# Nanobody substitutions against a Halobacillus HPr domain-containing protein

Target, an HPr domain-containing protein from Halobacillus (possibly a single domain of it): MNQLSSYQITLNRPLKTNQIMKVYKTISKNGCDLYLHQNQLIADAGHLPKLLSFFLFMNKEESFVMIIDGECVDDVYDEIKGEWQDHIAESTCRRKYNEDMVENETSILV

Starting nanobody, numbered sequentially along the chain: QVQLQESGGGLVQPGGSLRLSCAASGTLVSSSSMGWYRQAPGKERELVASILSKGLLLYAESVEGRFTISRDNVKNTLYLQMNSLKPEDTAMYYCRDYDTDSWGQGTQVTVSS

This is the structural model for those sequences.
């Protein structure tokens, strides 16, 4: 079942390179797409240089949005949250969509 | 080389509508992640709407329900349909291709009270 969820995340300290790399490996393993958004930055996490650049250039004092699209979105989210551990100050699910809604032109507020 | 050229801006009254176009060359709009940004005087450039390569649409909260991003693969053109325009929508609007990080030169939208 394809799902679509977005999460608003605030970090209390920067992610380490291996924590960022875990995102790339997790979505590759699970066949999900993951996108990151903050202000004018948008990154497709399946593109490793863009993923690394997002976390390099993001404003670390503000929240960012993480969007996960595909199968087992909850499993991907839980795996990433577990890797990031106490680097996360807050993470809130903004919206969830089921497969029927995702198959149409689904839009996400950012 | 990717080239992007915006058009369709202009002067419009509050509540009016405009459709912006971004003609692309050097890339296929159908398979690119692209978006619209705007910059008002004295403000930073901000995201308005994006269409990601797999079809996911993103909108800023400030334009939800009023703006629609779309593409025409035959014309290789990205569009922004802007309805119910407000004075705060006044800005220079830019098209961006995320894959190459290319920008157009912009088209001015002015919503006068």

Binding was never measured, and every structure and outcome here came from computational prediction.

## 1. L57→K and Y59→L

With L57→K and Y59→L in CDR2, the binder was predicted to bind more tightly than the starting nanobody. Both positions lay along the target's C-terminal segment, held by hydrogen bonds between the two backbones. K57 kept leucine's contact with target S107 and its backbone bond to I108, but let go of E105 and T106. L59 kept tyrosine's contact with S107 and its backbone bonds to I108 and V110, and added hydrophobic packing against L109.

This mutant alone could not show which substitution helped. Both were carried forward in the working design.

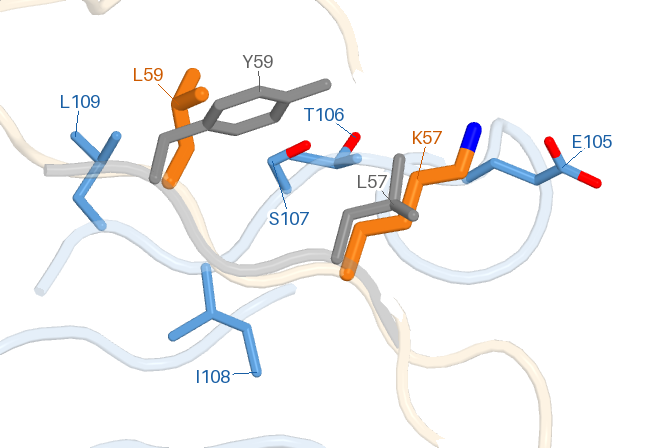
L57→K and Y59→L beside target residues E105 to L109, with old side chains in gray, new ones in orange and the target's residues in blue. Only one of the repeated predictions is pictured each time, with dashes for its possible hydrogen bonds; only those that persist from model to model count as bonds in the text.

## 2. K54→Y and L56→W

Set against the working design, the mutant with K54→Y and L56→W was predicted to be worse. In CDR2, K54 had formed a salt bridge with target D33, whereas the neutral tyrosine only rested against it. W56 kept leucine's contacts with target L4, Y35 and I108, spread onto D33, I67 and D69, and hydrogen-bonded to D69. Meanwhile, the binder's framework residue Y37 lost its hydrogen bond to the backbone of target Q40.

The broader contact apparently did not make up for what was lost, and neither substitution was kept.

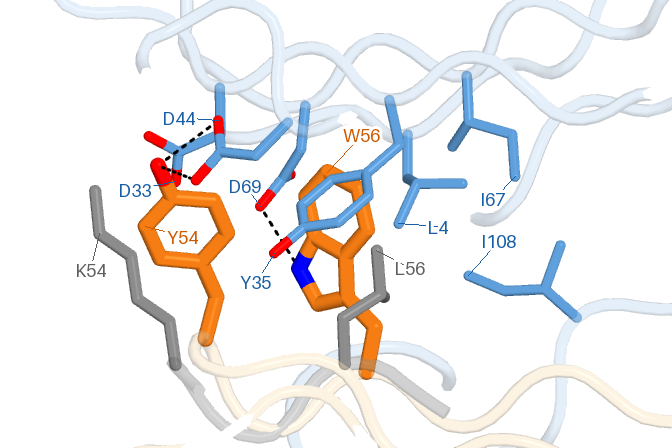
K54→Y and L56→W with target L4, D33, Y35, I67, D69 and I108.

## 3. K54→Y

Modelled binding after K54→Y alone fell far below that of the working design. The tyrosine lay against target D33 and Y35, but the salt bridge was again gone. A new one elsewhere, between binder D99 and target K50, did not rescue the mutant. The likely lesson was that D33 needed a positively charged partner more than an aromatic neighbor. K54 stayed.

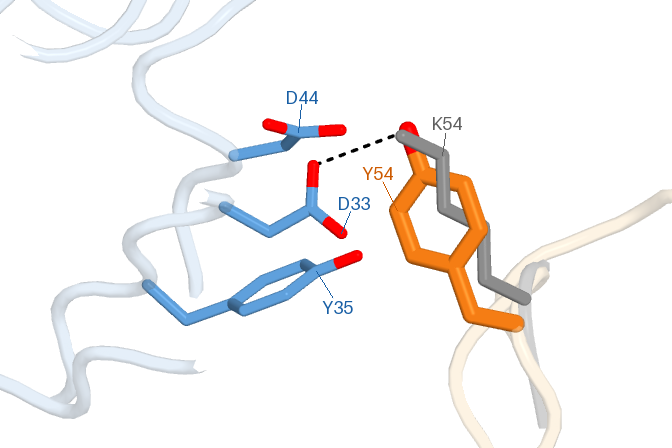
K54→Y near target D33, Y35 and D44.

## 4. K57→S and L59→F

Given K57→S and L59→F, the binder was expected to hold the target more loosely than the working design did. S57 still touched target S107 and added a backbone bond to T106 alongside the one to I108. F59 preserved the backbone pairing but lost leucine's contact with L109. The backbones of binder R45 and D99 also gained hydrogen bonds, to target Q40 and K50 respectively.

Extra hydrogen bonds thus did not guarantee a better prediction. Either substitution could have caused the decline, and both were dropped.

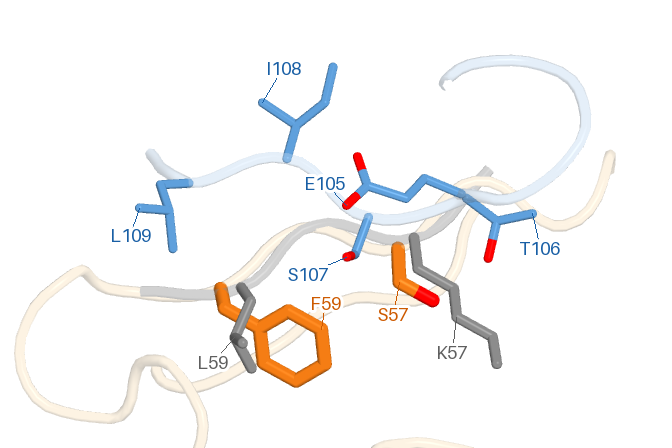
K57→S and L59→F along target residues E105 to L109.

## 5. Y98→L

The Y98→L mutant, altered in CDR3, came out ahead of the working design in predicted binding. Tyrosine had leaned on target I42 while its backbone hydrogen-bonded to K50, in a target helix. Leucine kept that bond and gave up the packing. A lost contact does not explain a gain, but the smaller side chain may have fitted more easily here. L98 joined the working design.

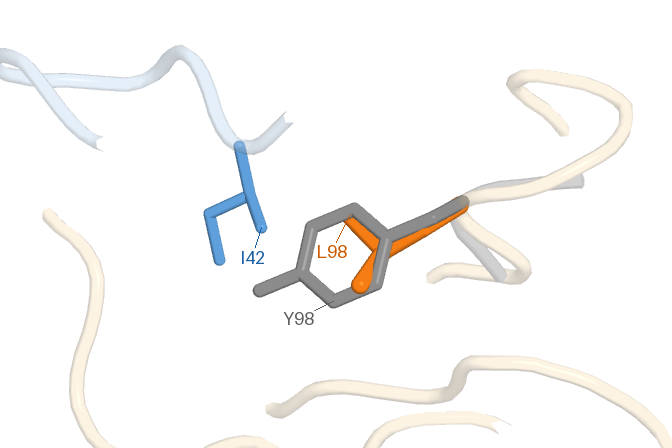
Y98→L next to target I42.

## 6. L52→I

According to the model, L52→I in CDR2 moved binding downward from the working design. Both residues contacted Y35 on a target strand, and binder L58 even gained contact with target I67, so the contacts did not account for the loss. Isoleucine branches closer to the backbone than leucine, which may have made it an awkward fit. The substitution was rejected.

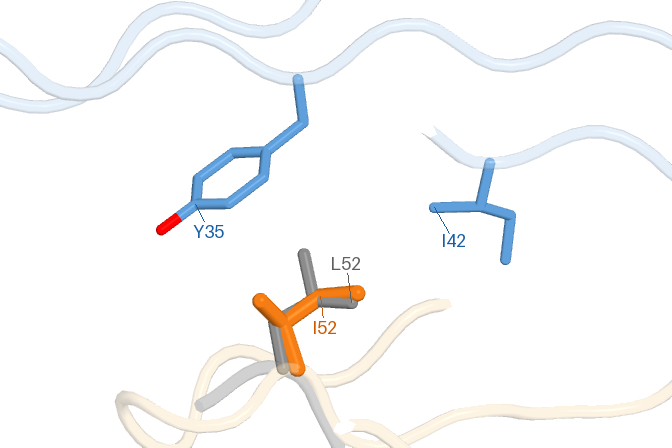
L52→I near target Y35 and I42.

## 7. K57→Y

With K57→Y, the binder was predicted to bind about as well as before. Tyrosine kept lysine's contacts with target S107 and I108, and also lay against E105 and hydrogen-bonded to it. Elsewhere, binder L56 reached target D69, and L98 replaced L58 against target I42. A hydrogen bond to a loop glutamate may earn little, since water competes for both partners. The working design kept K57.

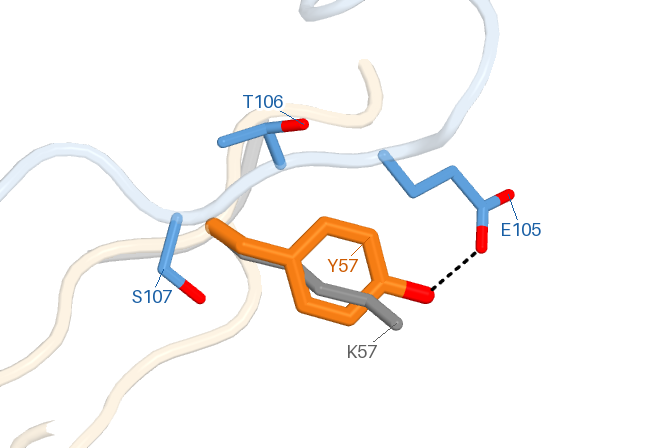
K57→Y beside target E105, T106 and S107.

## 8. L98→W

Compared with the working design, the L98→W mutant was computed to be far worse. Tryptophan retained the backbone bond to target K50 and pressed against Q40, L41 and I42, while binder L58 lost its contact with I42. Predicted binding at this position declined with size, from leucine through tyrosine to tryptophan, which suggested that large rings crowded the interface. L98 remained.

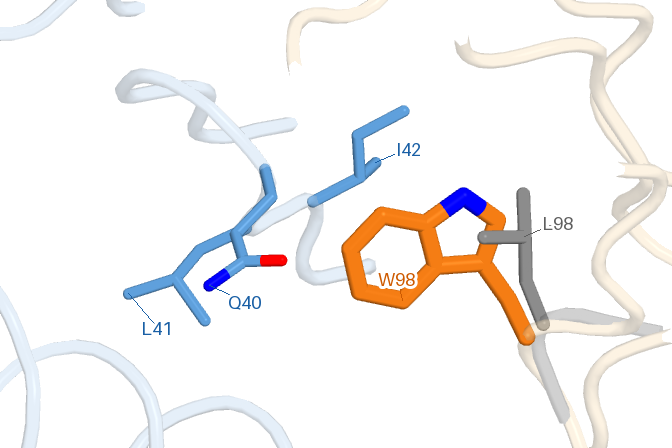
L98→W against target Q40, L41 and I42.

## 9. L52→M

Predicted binding rose above that of the working design after L52→M. Leucine had touched only target Y35, but methionine reached I42 as well. In CDR3, binder D101 also gained a salt bridge with target K50. A long, flexible, unbranched side chain plausibly spanned the two hydrophobic residues in a way that neither leucine nor isoleucine could. M52 was carried forward.

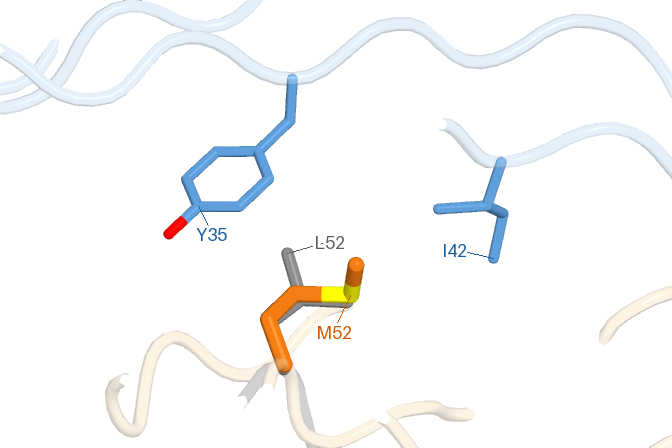
L52→M with target Y35 and I42.

## 10. L28→T and L59→Y

Carrying L28→T and L59→Y, the binder was expected to bind much as the working design did. Position 28, in CDR1, had no stable contact with the target before or after. Y59 kept the backbone bonds to target I108 and V110 but lost L109, which binder E61 now touched while giving up its own backbone bond to V110. Binder L56 and K57 picked up target T106, and L47 released target I42.

These shifts had no clear net effect, hinting that leucine was not essential at 59. Neither substitution was retained.

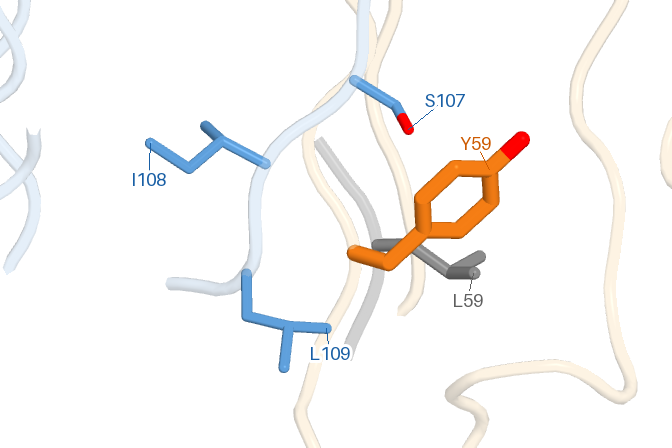
L59→Y beside target S107, I108 and L109.

## 11. V29→I

The V29→I mutant was roughly equivalent to the working design in predicted binding. Neither side chain at this CDR1 position made lasting contact with the target, so the extra carbon presumably had nothing to engage. V29 stayed.

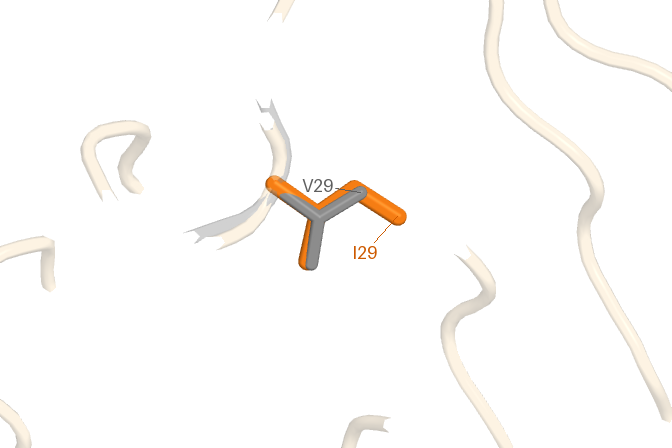
V29→I, with no target residue close enough to be drawn.

## 12. L28→T

In the model, L28→T alone moved binding neither up nor down to any clear degree. Threonine, like leucine, stayed off the target, although binder E61 gained contact with target L109. This made it unlikely that L28→T had masked a real effect of L59→Y in mutant 10. The working design was unchanged.

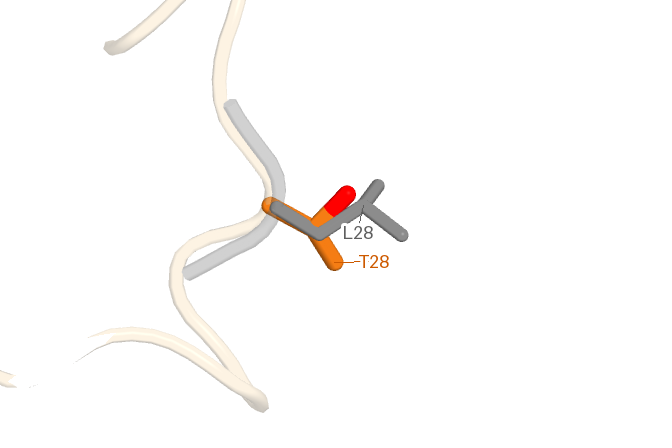
L28→T, with no target residue near enough to appear.

## 13. M34→F

With M34→F in CDR1, predicted binding stayed about level with the working design. Neither residue settled against the target. This position commonly points into a nanobody's core, where one hydrophobic residue may have stood in for the other. M34 was kept.

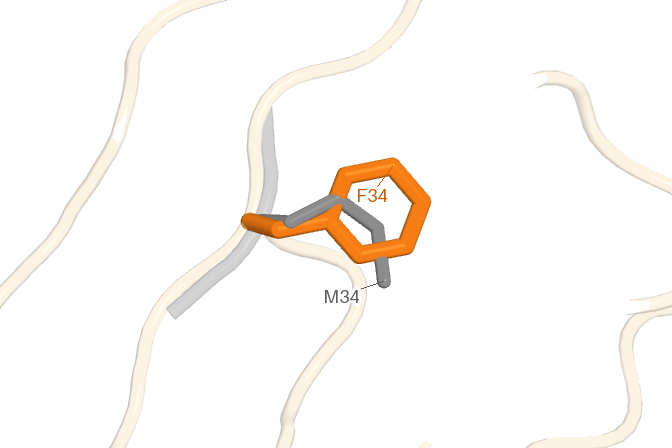
M34→F, with no target residue within drawing range.

## 14. K57→L

Measured against the working design in the model, the K57→L mutant was worse. Leucine made the same contact with target S107 and the same backbone bond to I108, and binder E61 gained target L109, so the contacts offered no explanation. Beside the polar loop from target E105 to S107, a long side chain with a polar tip, such as lysine or tyrosine, may have been more suitable.

This reversal suggested that L57→K had supplied at least part of the gain in mutant 1. K57 remained.

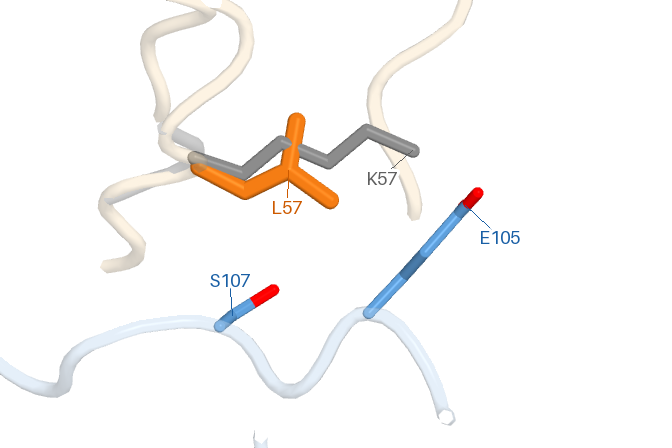
K57→L near target E105 and S107.

## 15. L56→W

Computed binding after L56→W alone dropped far below that of the working design. Tryptophan kept leucine's contacts with target L4, Y35 and I108, added I67 and hydrogen-bonded to D69. Binder K54 gained a salt bridge with D69, and K57 a backbone bond to target T106. However, K54 no longer packed against target D33, binder L47 left target I42, and binder Y37 lost its bond to target Q40, as in mutant 2.

The bulky ring probably shifted the binder out of its seat. Tryptophan here and tyrosine at 54 had each cost more alone than together, though L56→W was tested alone in a later design. L56 stayed.

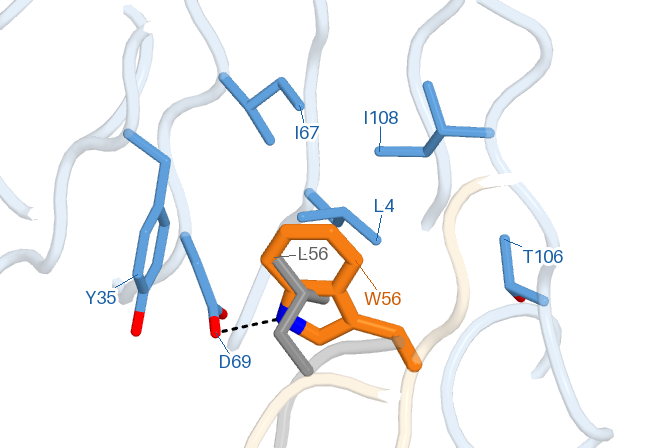
L56→W among target L4, Y35, I67, D69, T106 and I108.

## 16. L59→E

With L59→E, the binder was predicted to bind about as tightly as the working design. Glutamate reproduced leucine's contacts with target S107 and L109 and its backbone bonds to I108 and V110. Since even a charge was tolerated, this position seemed to contribute mainly through its backbone. The substitution was not adopted.

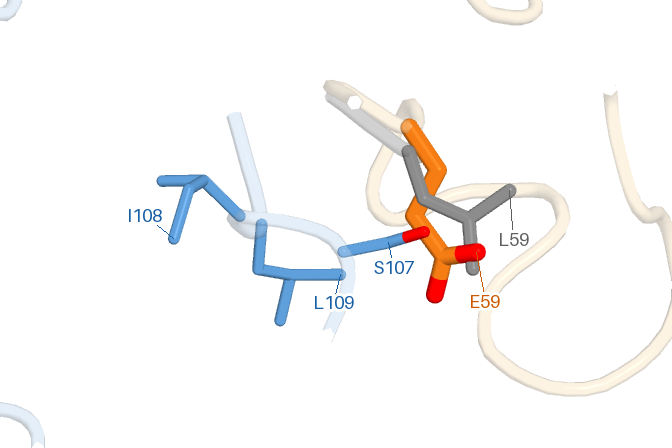
L59→E beside target S107, I108 and L109.

## The best design

Mutant 9 was the best overall, combining L52→M, L57→K, Y59→L and Y98→L. It was predicted to bind far better than the starting nanobody, with a confidently modelled interface.

Its sequence: QVQLQESGGGLVQPGGSLRLSCAASGTLVSSSSMGWYRQAPGKERELVASIMSKGLKLLAESVEGRFTISRDNVKNTLYLQMNSLKPEDTAMYYCRDLDTDSWGQGTQVTVSS

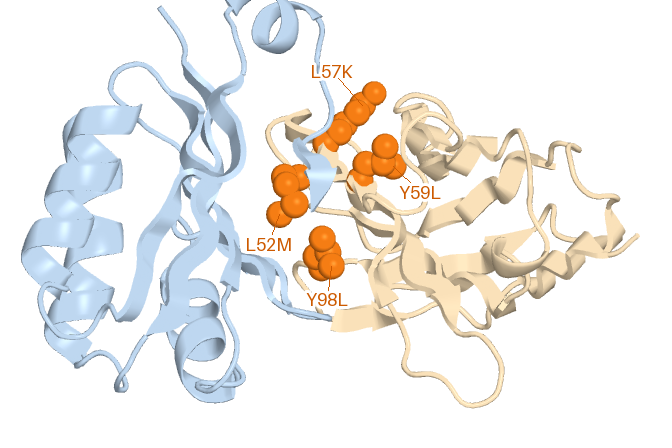
The whole final complex, with the target in pale blue, the binder in pale orange and side chains that differ from the start as orange spheres.

## What this target wants from a binder

The predictions favored an interface built around CDR2, with the backbones of binder 57 and 59 paired to the target's C-terminal strand at I108 and V110. Lysine or tyrosine suited 57 better than leucine, while 59 accepted leucine, tyrosine or glutamate. The preferred side chains nearby were a flexible methionine at 52 spanning target Y35 and I42, a positive lysine at 54 facing D33, and a modestly sized leucine at 56 against L4, Y35 and I108. In CDR3, leucine at 98 did best, with its backbone bonded to target K50.

Other modelled supports were never substituted: binder Y37 and R96 at target Q40, L47 at H37 and I42, L58 at I67 and V110, and the salt bridges from binder E61 to target R94 and binder D101 to target K50.

The predictions argued against tryptophan at 56, large aromatics at 98, isoleucine at 52 and trading the charge at 54 for tyrosine, and the CDR1 substitutions offered no gain. Side chains that fitted their sites were favored over those that simply touched more of the target.